# Side-chain swaps in a minibinder against an ADP-ribosyltransferase domain

The target was an ADP-ribosyltransferase domain-containing protein from an unclassified Methanimicrococcus, and the starting design was a helical minibinder of 91 residues. All structures and binding outcomes here were predicted by computer, not measured.

Target sequence: MIDEKELVGFNALNIDNSIRKSRADRDYVVYRGVKDIDWIENPNVGGTFTEDAFGSFSLDFNRALKYSDPEKPILFQLKLRKGMNALYLDKAENEILCPRKSTYIITKIESFKIENINKRVKIYSIEKI

Starting design: MNLDEFFKTKEAKKFLSSFKGLTEDDLSFIIIYLAMIIIFKKRGEDLTAYFDKSELEDDYKSHGMTREDLKKLAVKYFGISEEDVDLAFSN

Predicted starting complex, target first:
Amino acid sequence: MIDEKELVGFNALNIDNSIRKSRADRDYVVYRGVKDIDWIENPNVGGTFTEDAFGSFSLDFNRALKYSDPEKPILFQLKLRKGMNALYLDKAENEILCPRKSTYIITKIESFKIENINKRVKIYSIEKI
Amino acid sequence: MNLDEFFKTKEAKKFLSSFKGLTEDDLSFIIIYLAMIIIFKKRGEDLTAYFDKSELEDDYKSHGMTREDLKKLAVKYFGISEEDVDLAFSN
Repeated sequence: MIDEKELVGFNALNIDNSIRKSRADRDYVVYRGVKDIDWIENPNVGGTFTEDAFGSFSLDFNRALKYSDPEKPILFQLKLRKGMNALYLDKAENEILCPRKSTYIITKIESFKIENINKRVKIYSIEKI
Repeated sequence: MNLDEFFKTKEAKKFLSSFKGLTEDDLSFIIIYLAMIIIFKKRGEDLTAYFDKSELEDDYKSHGMTREDLKKLAVKYFGISEEDVDLAFSN
């Protein structure tokens, strides 16, 4: 999602092959902002969901945040473990791509109320299964 | 005042027009990120994996805004103290 326009012109099979040849060299914590979670059937701890597209995550919280709705920001936080299939793309975006058709489980949900500006940020911690 | 109230003011329109390509959403994200850094630093949590003040700086500087511009805005309109803004930028 974050870099969909940057993927224009790529062959999905070539991207699939690049990801399969790439492994995380250490543990990472990465983020993905989303507009809503209405597409998740069970959006609670223990709930799972499958992403049909490439999972685009960022090492940079601020860049991921910009893909959310600033009225109700929602982010996924993924613990990407050493050895998992992932491709580091672009230093400017600090983007990491995860394989298509990955399934994730929600392990924690945190809500941060920012009283001063009347905003609430929700962070869904997820892990790949 | 909250962000929705701020954007209805003439002062907000003037502030946004003073900076390169700065939209309401851009400014909202800058203030939200500033606030999140402050929240996490006050909790005493290790933020190096989640929040980097340099990413905040790169963001507002891309619009021609200085730290002082952001600090004055945060203090004047959003009830964020100078001490808290300084905390966000501390090492």

The binder's third helix lay across the site. Its Phe29, Ile32 and Tyr33 met the target's helical stretch from Phe61 to Lys66, while its Ala35, Met36 and Phe40 covered the strand bearing Phe112 and Ile114. Near the binder's N-terminus, Leu3 rested on target Ile117 and Lys119. Each new design was built from, and compared with, the best so far, called the reference.

## 1. Leu3 to histidine

Relative to the reference, the design with histidine in place of Leu3 was predicted to bind worse. This first-helix position kept target Ile117 but lost Lys119, and binder Asn2 left target Ile117 and Asn118. A polar ring seemed a poor substitute for leucine against these carbon-rich side chains.

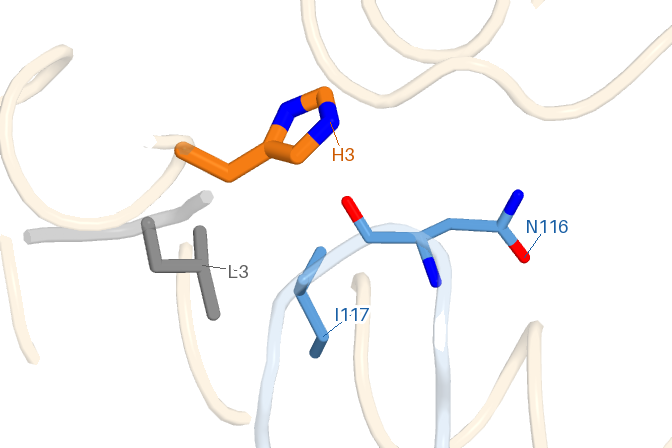
Histidine (orange) in place of Leu3 (gray, overlaid on the new pose), with target Asn116 and Ile117 in blue. Here and below, any dashes link polar atoms that lie close in one sampled model; only those that persist from model to model count as bonds in the text.

## 2. Leu3 to tryptophan

With tryptophan in place of Leu3, the binder was predicted to bind far less avidly. No reliable binding arrangement emerged. The double ring may have been too bulky for leucine's spot against target Ile117 and Lys119.

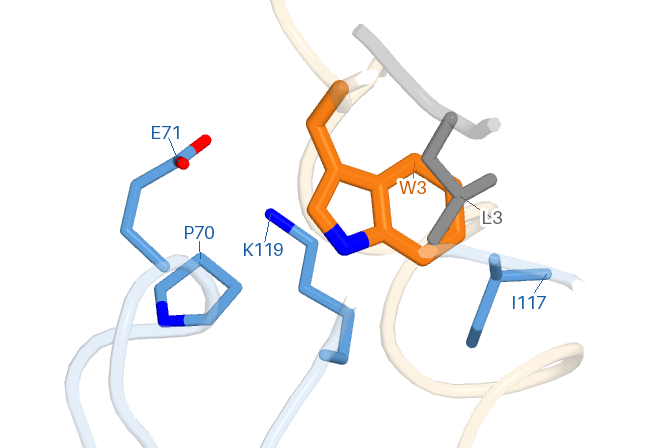
Tryptophan at position 3, overlaid on the earlier pose near target Pro70, Glu71, Ile117 and Lys119.

## 3. Leu3 to phenylalanine

Phenylalanine in place of Leu3 had a negative effect on predicted binding. It still touched target Ile117 and Lys119, but binder Asp4 and Ile32 lost Lys119, and binder Asn2 lost target Asn118. Shape apparently mattered here as well as hydrophobicity.

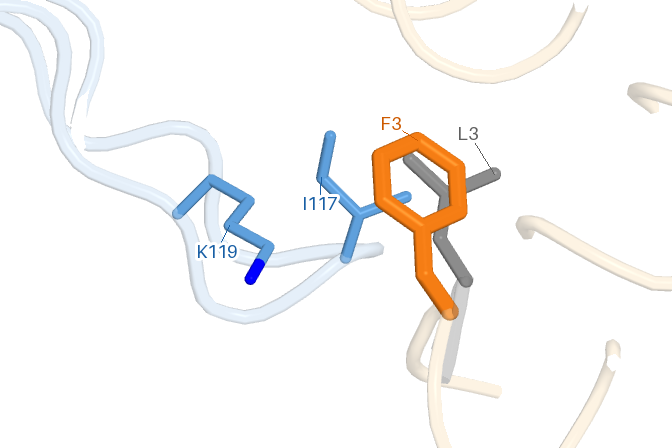
Phenylalanine at position 3, beside target Ile117 and Lys119.

## 4. Phe51 to methionine

The design with methionine in place of Phe51 was predicted to bind better than the reference. Both side chains reached from a binder loop to target Phe61, so the contacts did not explain the gain, though flexible methionine may have fitted the ring more comfortably. This design became the reference.

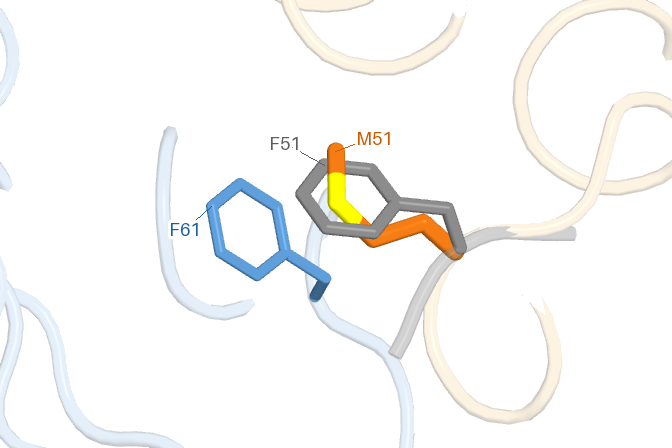
Methionine at position 51, beside target Phe61.

## 5. Leu3 to alanine, Tyr33 to tryptophan

With alanine in place of Leu3 and tryptophan in place of Tyr33, the binder was expected to bind far less avidly. Its placement became uncertain. Alanine could have left a gap at target Ile117, or tryptophan could have crowded target Phe61 and Asn62.

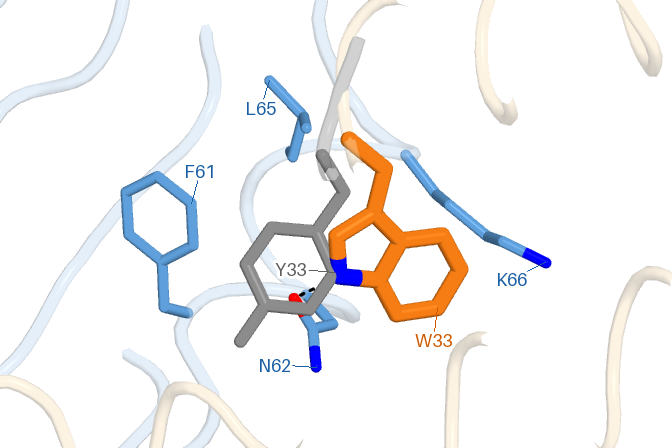
Tryptophan at position 33, with target Phe61, Asn62, Leu65 and Lys66.

## 6. Asp4 to tyrosine, Met36 to proline

The predicted effect of tyrosine in place of Asp4 and proline in place of Met36 was strongly negative. No dependable pose was found. Tyrosine could not reproduce Asp4's salt bridge to target Lys119, and proline may have disrupted the third helix where it covered target Phe112, Ile114 and Val121.

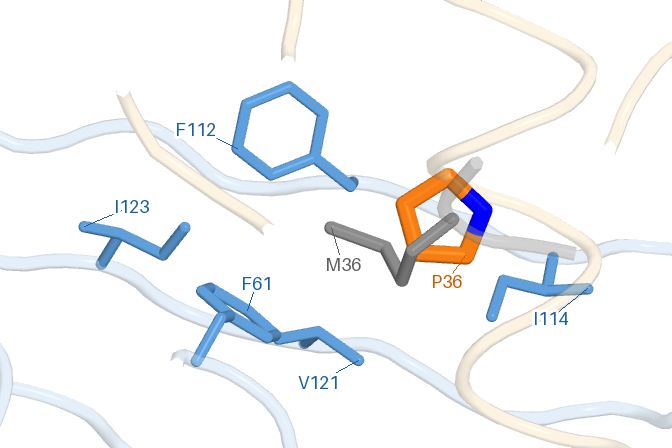
Proline at position 36, overlaid on the earlier pose near target Phe61, Phe112, Ile114, Val121 and Ile123.

## 7. Asp4 and Ala35 to valine

Relative to the reference, valine in place of both Asp4 and Ala35 made predicted binding far worse. Val4 made no lasting contact, giving up the salt bridge to target Lys119 along with a possible repulsion from target Glu71. Val35 still met target Ile114, but its branched side chain may have suited the helix poorly. Neither swap could be blamed individually.

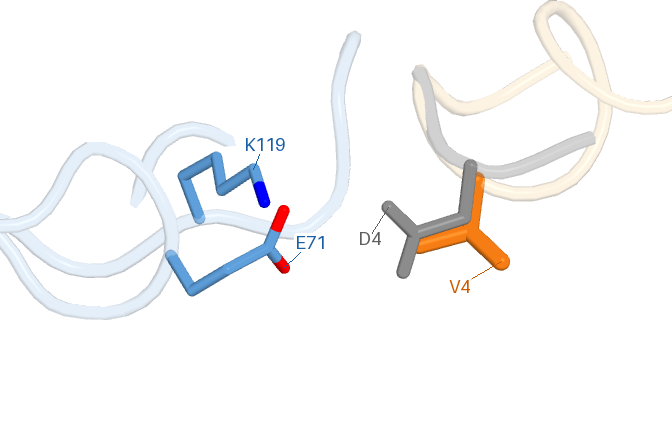
Valine at position 4, with target Glu71 and Lys119.

## 8. Glu55 to lysine

With lysine in place of Glu55, the binder was expected to bind much as before. Reversing this fifth-helix charge removed a like-charge pairing with target Asp60, but formed no salt bridge and sacrificed packing and a hydrogen bond at target Asn62. These changes perhaps cancelled, and Glu55 stayed.

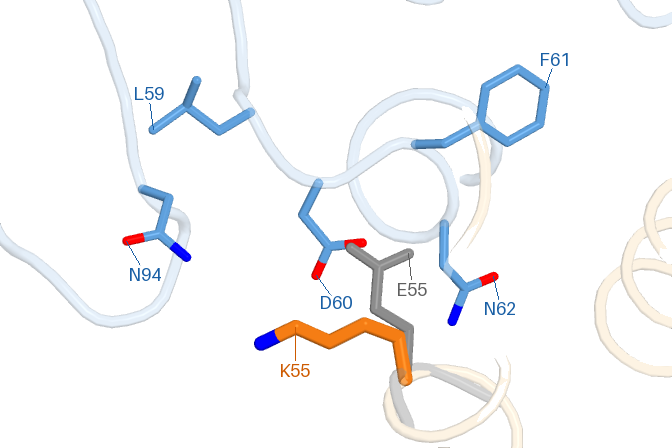
Lysine at position 55, near target Leu59, Asp60, Phe61 and Asn62.

## 9. Leu3 to isoleucine, Phe29 to arginine

Isoleucine in place of Leu3 and arginine in place of Phe29 had a strongly negative predicted effect. Ile3 kept leucine's partners and added a backbone hydrogen bond to target Ile117. Arg29 lost target Pro70 and put positive charge beside target Lys66, a plausible but unisolated cause. Binder Asn2, Ile32 and Glu55 also lost contacts.

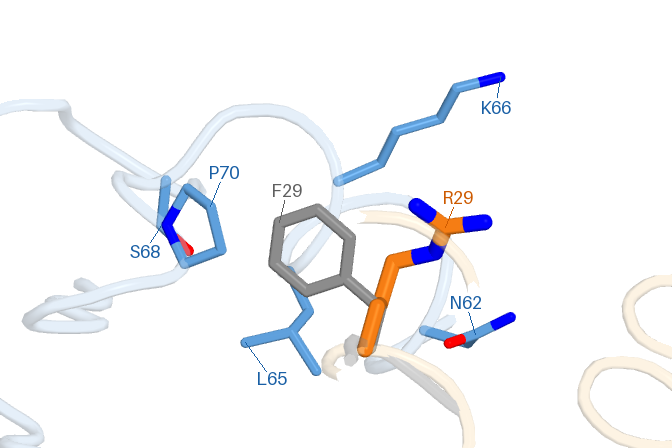
Arginine at position 29, near target Leu65, Lys66 and Pro70.

## 10. Tyr50 to glutamate

The design with glutamate in place of Tyr50 was predicted to bind about as well as the reference. The fourth-helix tyrosine had rested on target Val29 and Tyr31, whereas glutamate only grazed target Leu59 and Phe61. Binder Ile39 gained target Phe112. The ring seemed dispensable, but the swap was not kept.

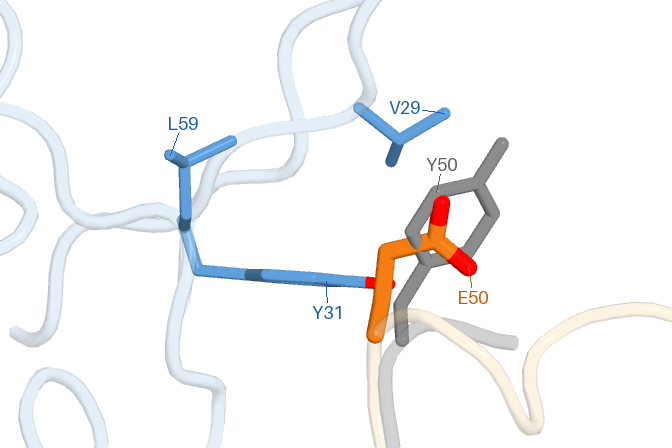
Glutamate at position 50, with target Val29, Tyr31 and Leu59.

## 11. Tyr33 and Ile80 to phenylalanine

With phenylalanine in place of both Tyr33 and Ile80, the binder was expected to bind more avidly. Phe33 kept target Phe61 and Asn62 without needing to accommodate a hydroxyl. In a binder loop, Phe80 lay against target Asn116, which isoleucine had only brushed. Either could have helped, despite contacts lost by binder Ile32, Met36 and Glu55. Both swaps joined Met51 in the new reference.

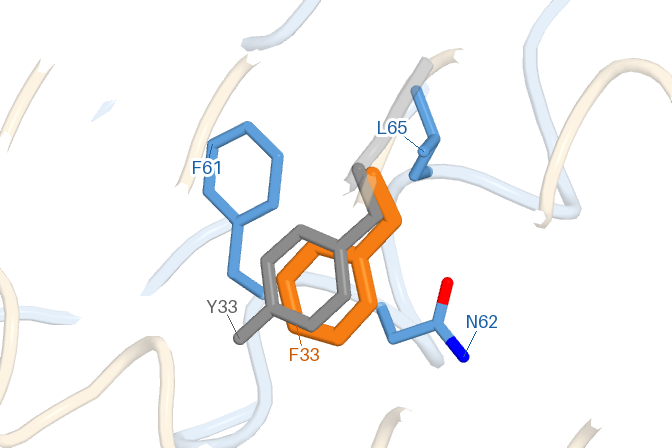
Phenylalanine at position 33, beside target Phe61, Asn62 and Leu65.

## 12. Phe29 to tryptophan, Met36 to leucine

The computed effect of tryptophan in place of Phe29 and leucine in place of Met36 was negative. Trp29 kept target Leu65, Lys66 and Pro70 and spread onto Ser68, Asp69 and Pro73. However, the shorter Leu36 missed target Phe61, binder Ile32 left target Leu65, and binder Asp4 lost its salt bridge. The wider coverage apparently did not compensate.

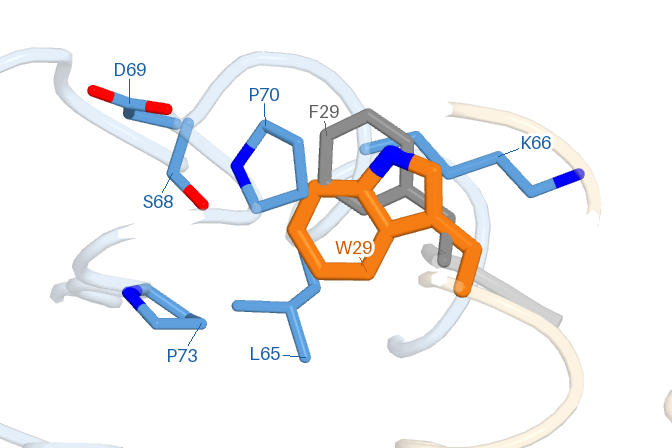
Tryptophan at position 29, beside target Leu65, Lys66, Ser68, Asp69, Pro70 and Pro73.

## 13. Phe29 to tryptophan, Glu45 to arginine

Relative to the reference, the design with tryptophan in place of Phe29 and arginine in place of Glu45 was predicted to bind far worse. Trp29 spread as before, while binder Ile32 lost target Leu65 and binder Phe33 shifted from target Phe61 toward Leu65 and Lys66. Arg45, at a previously unengaged loop position, formed a salt bridge to target Glu110, but binder Arg43 lost its own.

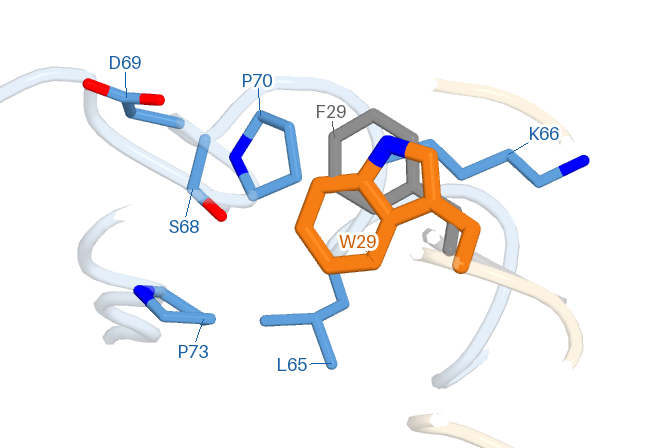
Tryptophan at position 29, near target Leu65, Lys66 and the loop from Ser68 to Pro73.

## 14. Ile32 to proline, Ile39 to leucine

With proline in place of Ile32 and leucine in place of Ile39, the binder was expected to bind far less avidly. It found no trustworthy position. Ile32 had met target Leu65 and Pro70, and Ile39 target Phe112. Proline, lacking the backbone hydrogen a helix needs, was the likelier cause, though it was not tested alone.

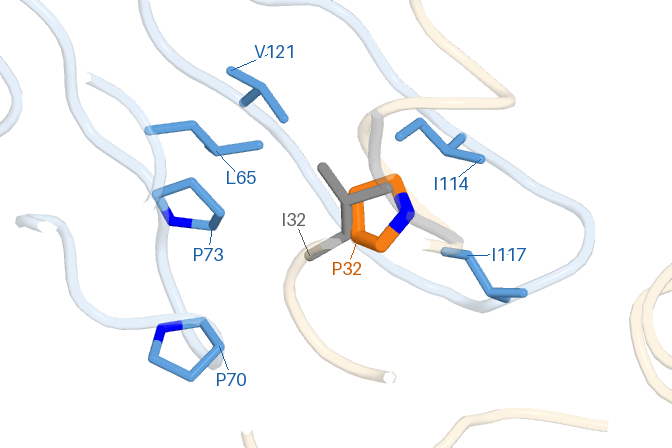
Proline at position 32, overlaid on the earlier pose near target Leu65, Pro70, Ile114 and Ile117.

## 15. Met1 and Phe80 to tyrosine

Tyrosine in place of both Met1 and Phe80 had a negative effect on modelled binding. Tyr1 only skimmed the target's Asn116 to Asn118 loop, and Tyr80 kept target Asn116. Binder Leu3 and Gly79 gained backbone hydrogen bonds to that loop, while binder Asn2 lost target Ile117. The contacts offered no clear explanation.

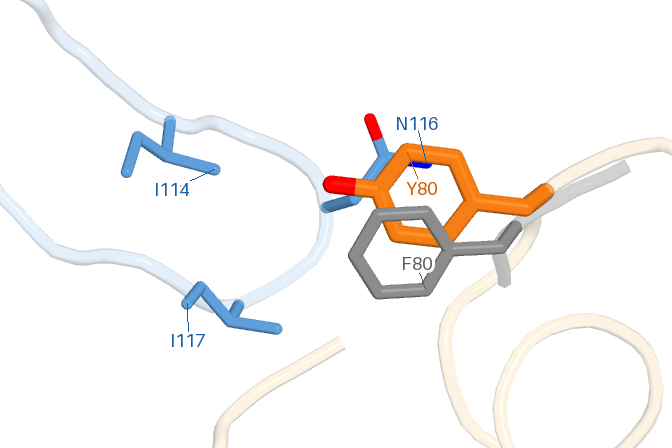
Tyrosine at position 80, with target Ile114, Asn116 and Ile117.

## 16. Phe29 to tryptophan

Tryptophan in place of Phe29, on its own, gave weaker predicted binding than the reference. It again extended to target Ser68, Asp69 and Pro73, and binder Gly79 gained a hydrogen bond to target Asn116. More contact did not mean better predicted binding, perhaps because the larger ring fitted with some strain.

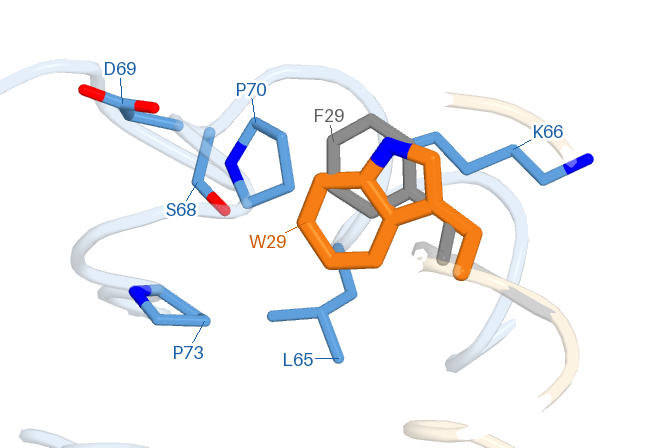
Tryptophan at position 29, with target Leu65, Lys66, Pro70 and their neighbors.

## 17. Glu45 to arginine

With arginine in place of Glu45, the binder was expected to bind about as before. Arg45 again took target Glu110 from binder Arg43, seemingly trading one salt bridge for another, and the swap was not kept. Neither this result nor that of Trp29 alone accounted for the size of the drop in design 13.

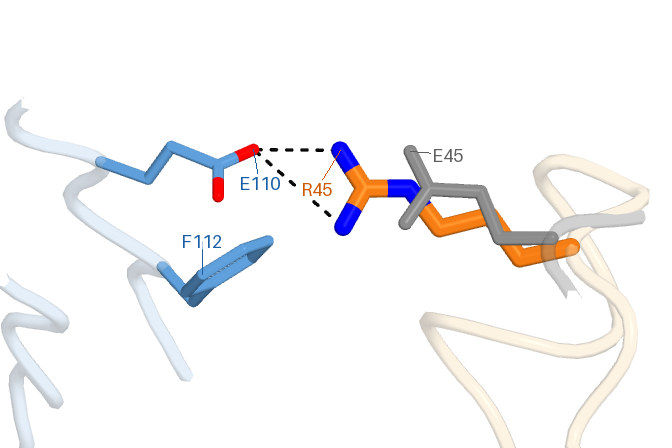
Arginine at position 45, near target Glu110 and Phe112.

## 18. Ala35 to glycine

The predicted effect of glycine in place of Ala35 was roughly neutral. Glycine hardly reached target Ile114, but binder Met36 picked up that contact, possibly compensating. Elsewhere, binder Glu55 and Gly79 gained hydrogen bonds, while binder Asp4 lost its salt bridge. Ala35 stayed.

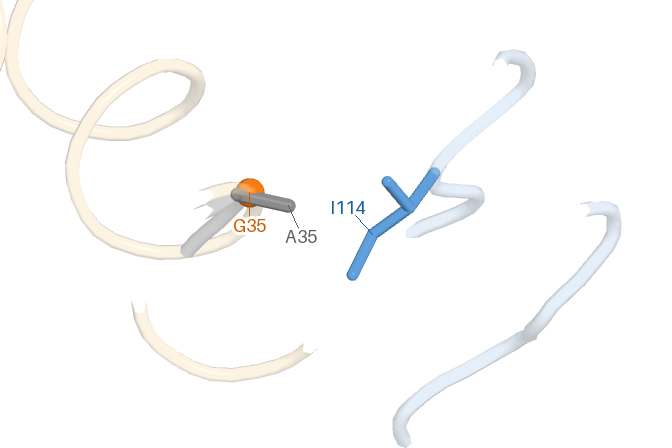
Glycine at position 35, beside target Ile114.

## 19. Asp25 to tryptophan, Asp59 to glutamine

Relative to the reference, the design with tryptophan in place of Asp25 and glutamine in place of Asp59 was predicted to bind far worse. Trp25 kept target Pro70. Gln59 hydrogen-bonded to target Asn62 and Lys66 but lacked aspartate's salt bridge to the lysine. The binder shifted, and its Glu55 lost a hydrogen bond to target Asn62. Added bulk, lost charge or both could have been responsible.

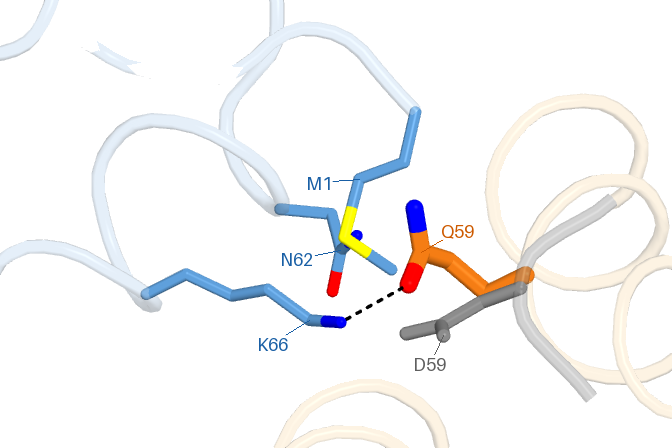
Glutamine at position 59, near target Asn62 and Lys66.

## What the predictions favored

The best was design 11, carrying Phe33, Met51 and Phe80. It had a confidently modelled interface and was predicted to bind better than the starting design.

Final design: MNLDEFFKTKEAKKFLSSFKGLTEDDLSFIIIFLAMIIIFKKRGEDLTAYMDKSELEDDYKSHGMTREDLKKLAVKYFGFSEEDVDLAFSN

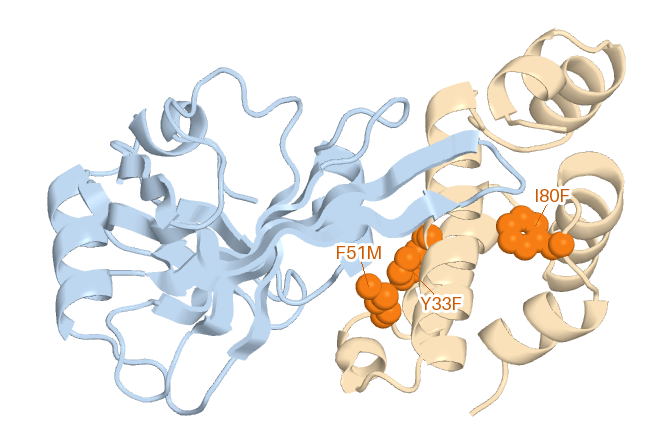
The final complex, with the target pale blue, the binder pale orange and the changed side chains as orange spheres.

The predictions favored an intact, hydrophobic third helix in the binder: Phe29 and Ile32 against target Leu65 and Pro70, Phe33 against target Phe61, and Met36 reaching target Phe61, Phe112 and Val121. Around it, they preferred leucine at position 3 beside target Ile117, and methionine at position 51 on target Phe61. Phenylalanines at 33 and 80 were favored as a pair.

Acidic binder residues at 4 and 59 complemented target Lys119 and Lys66, although their value was never isolated, and one arginine seemed enough for target Glu110. Binder positions 45, 50 and 55 tolerated the charge changes tried, and position 35 tolerated glycine. The predictions argued against rings at position 3, tryptophan at position 29 and, from paired swaps only, proline within the third helix.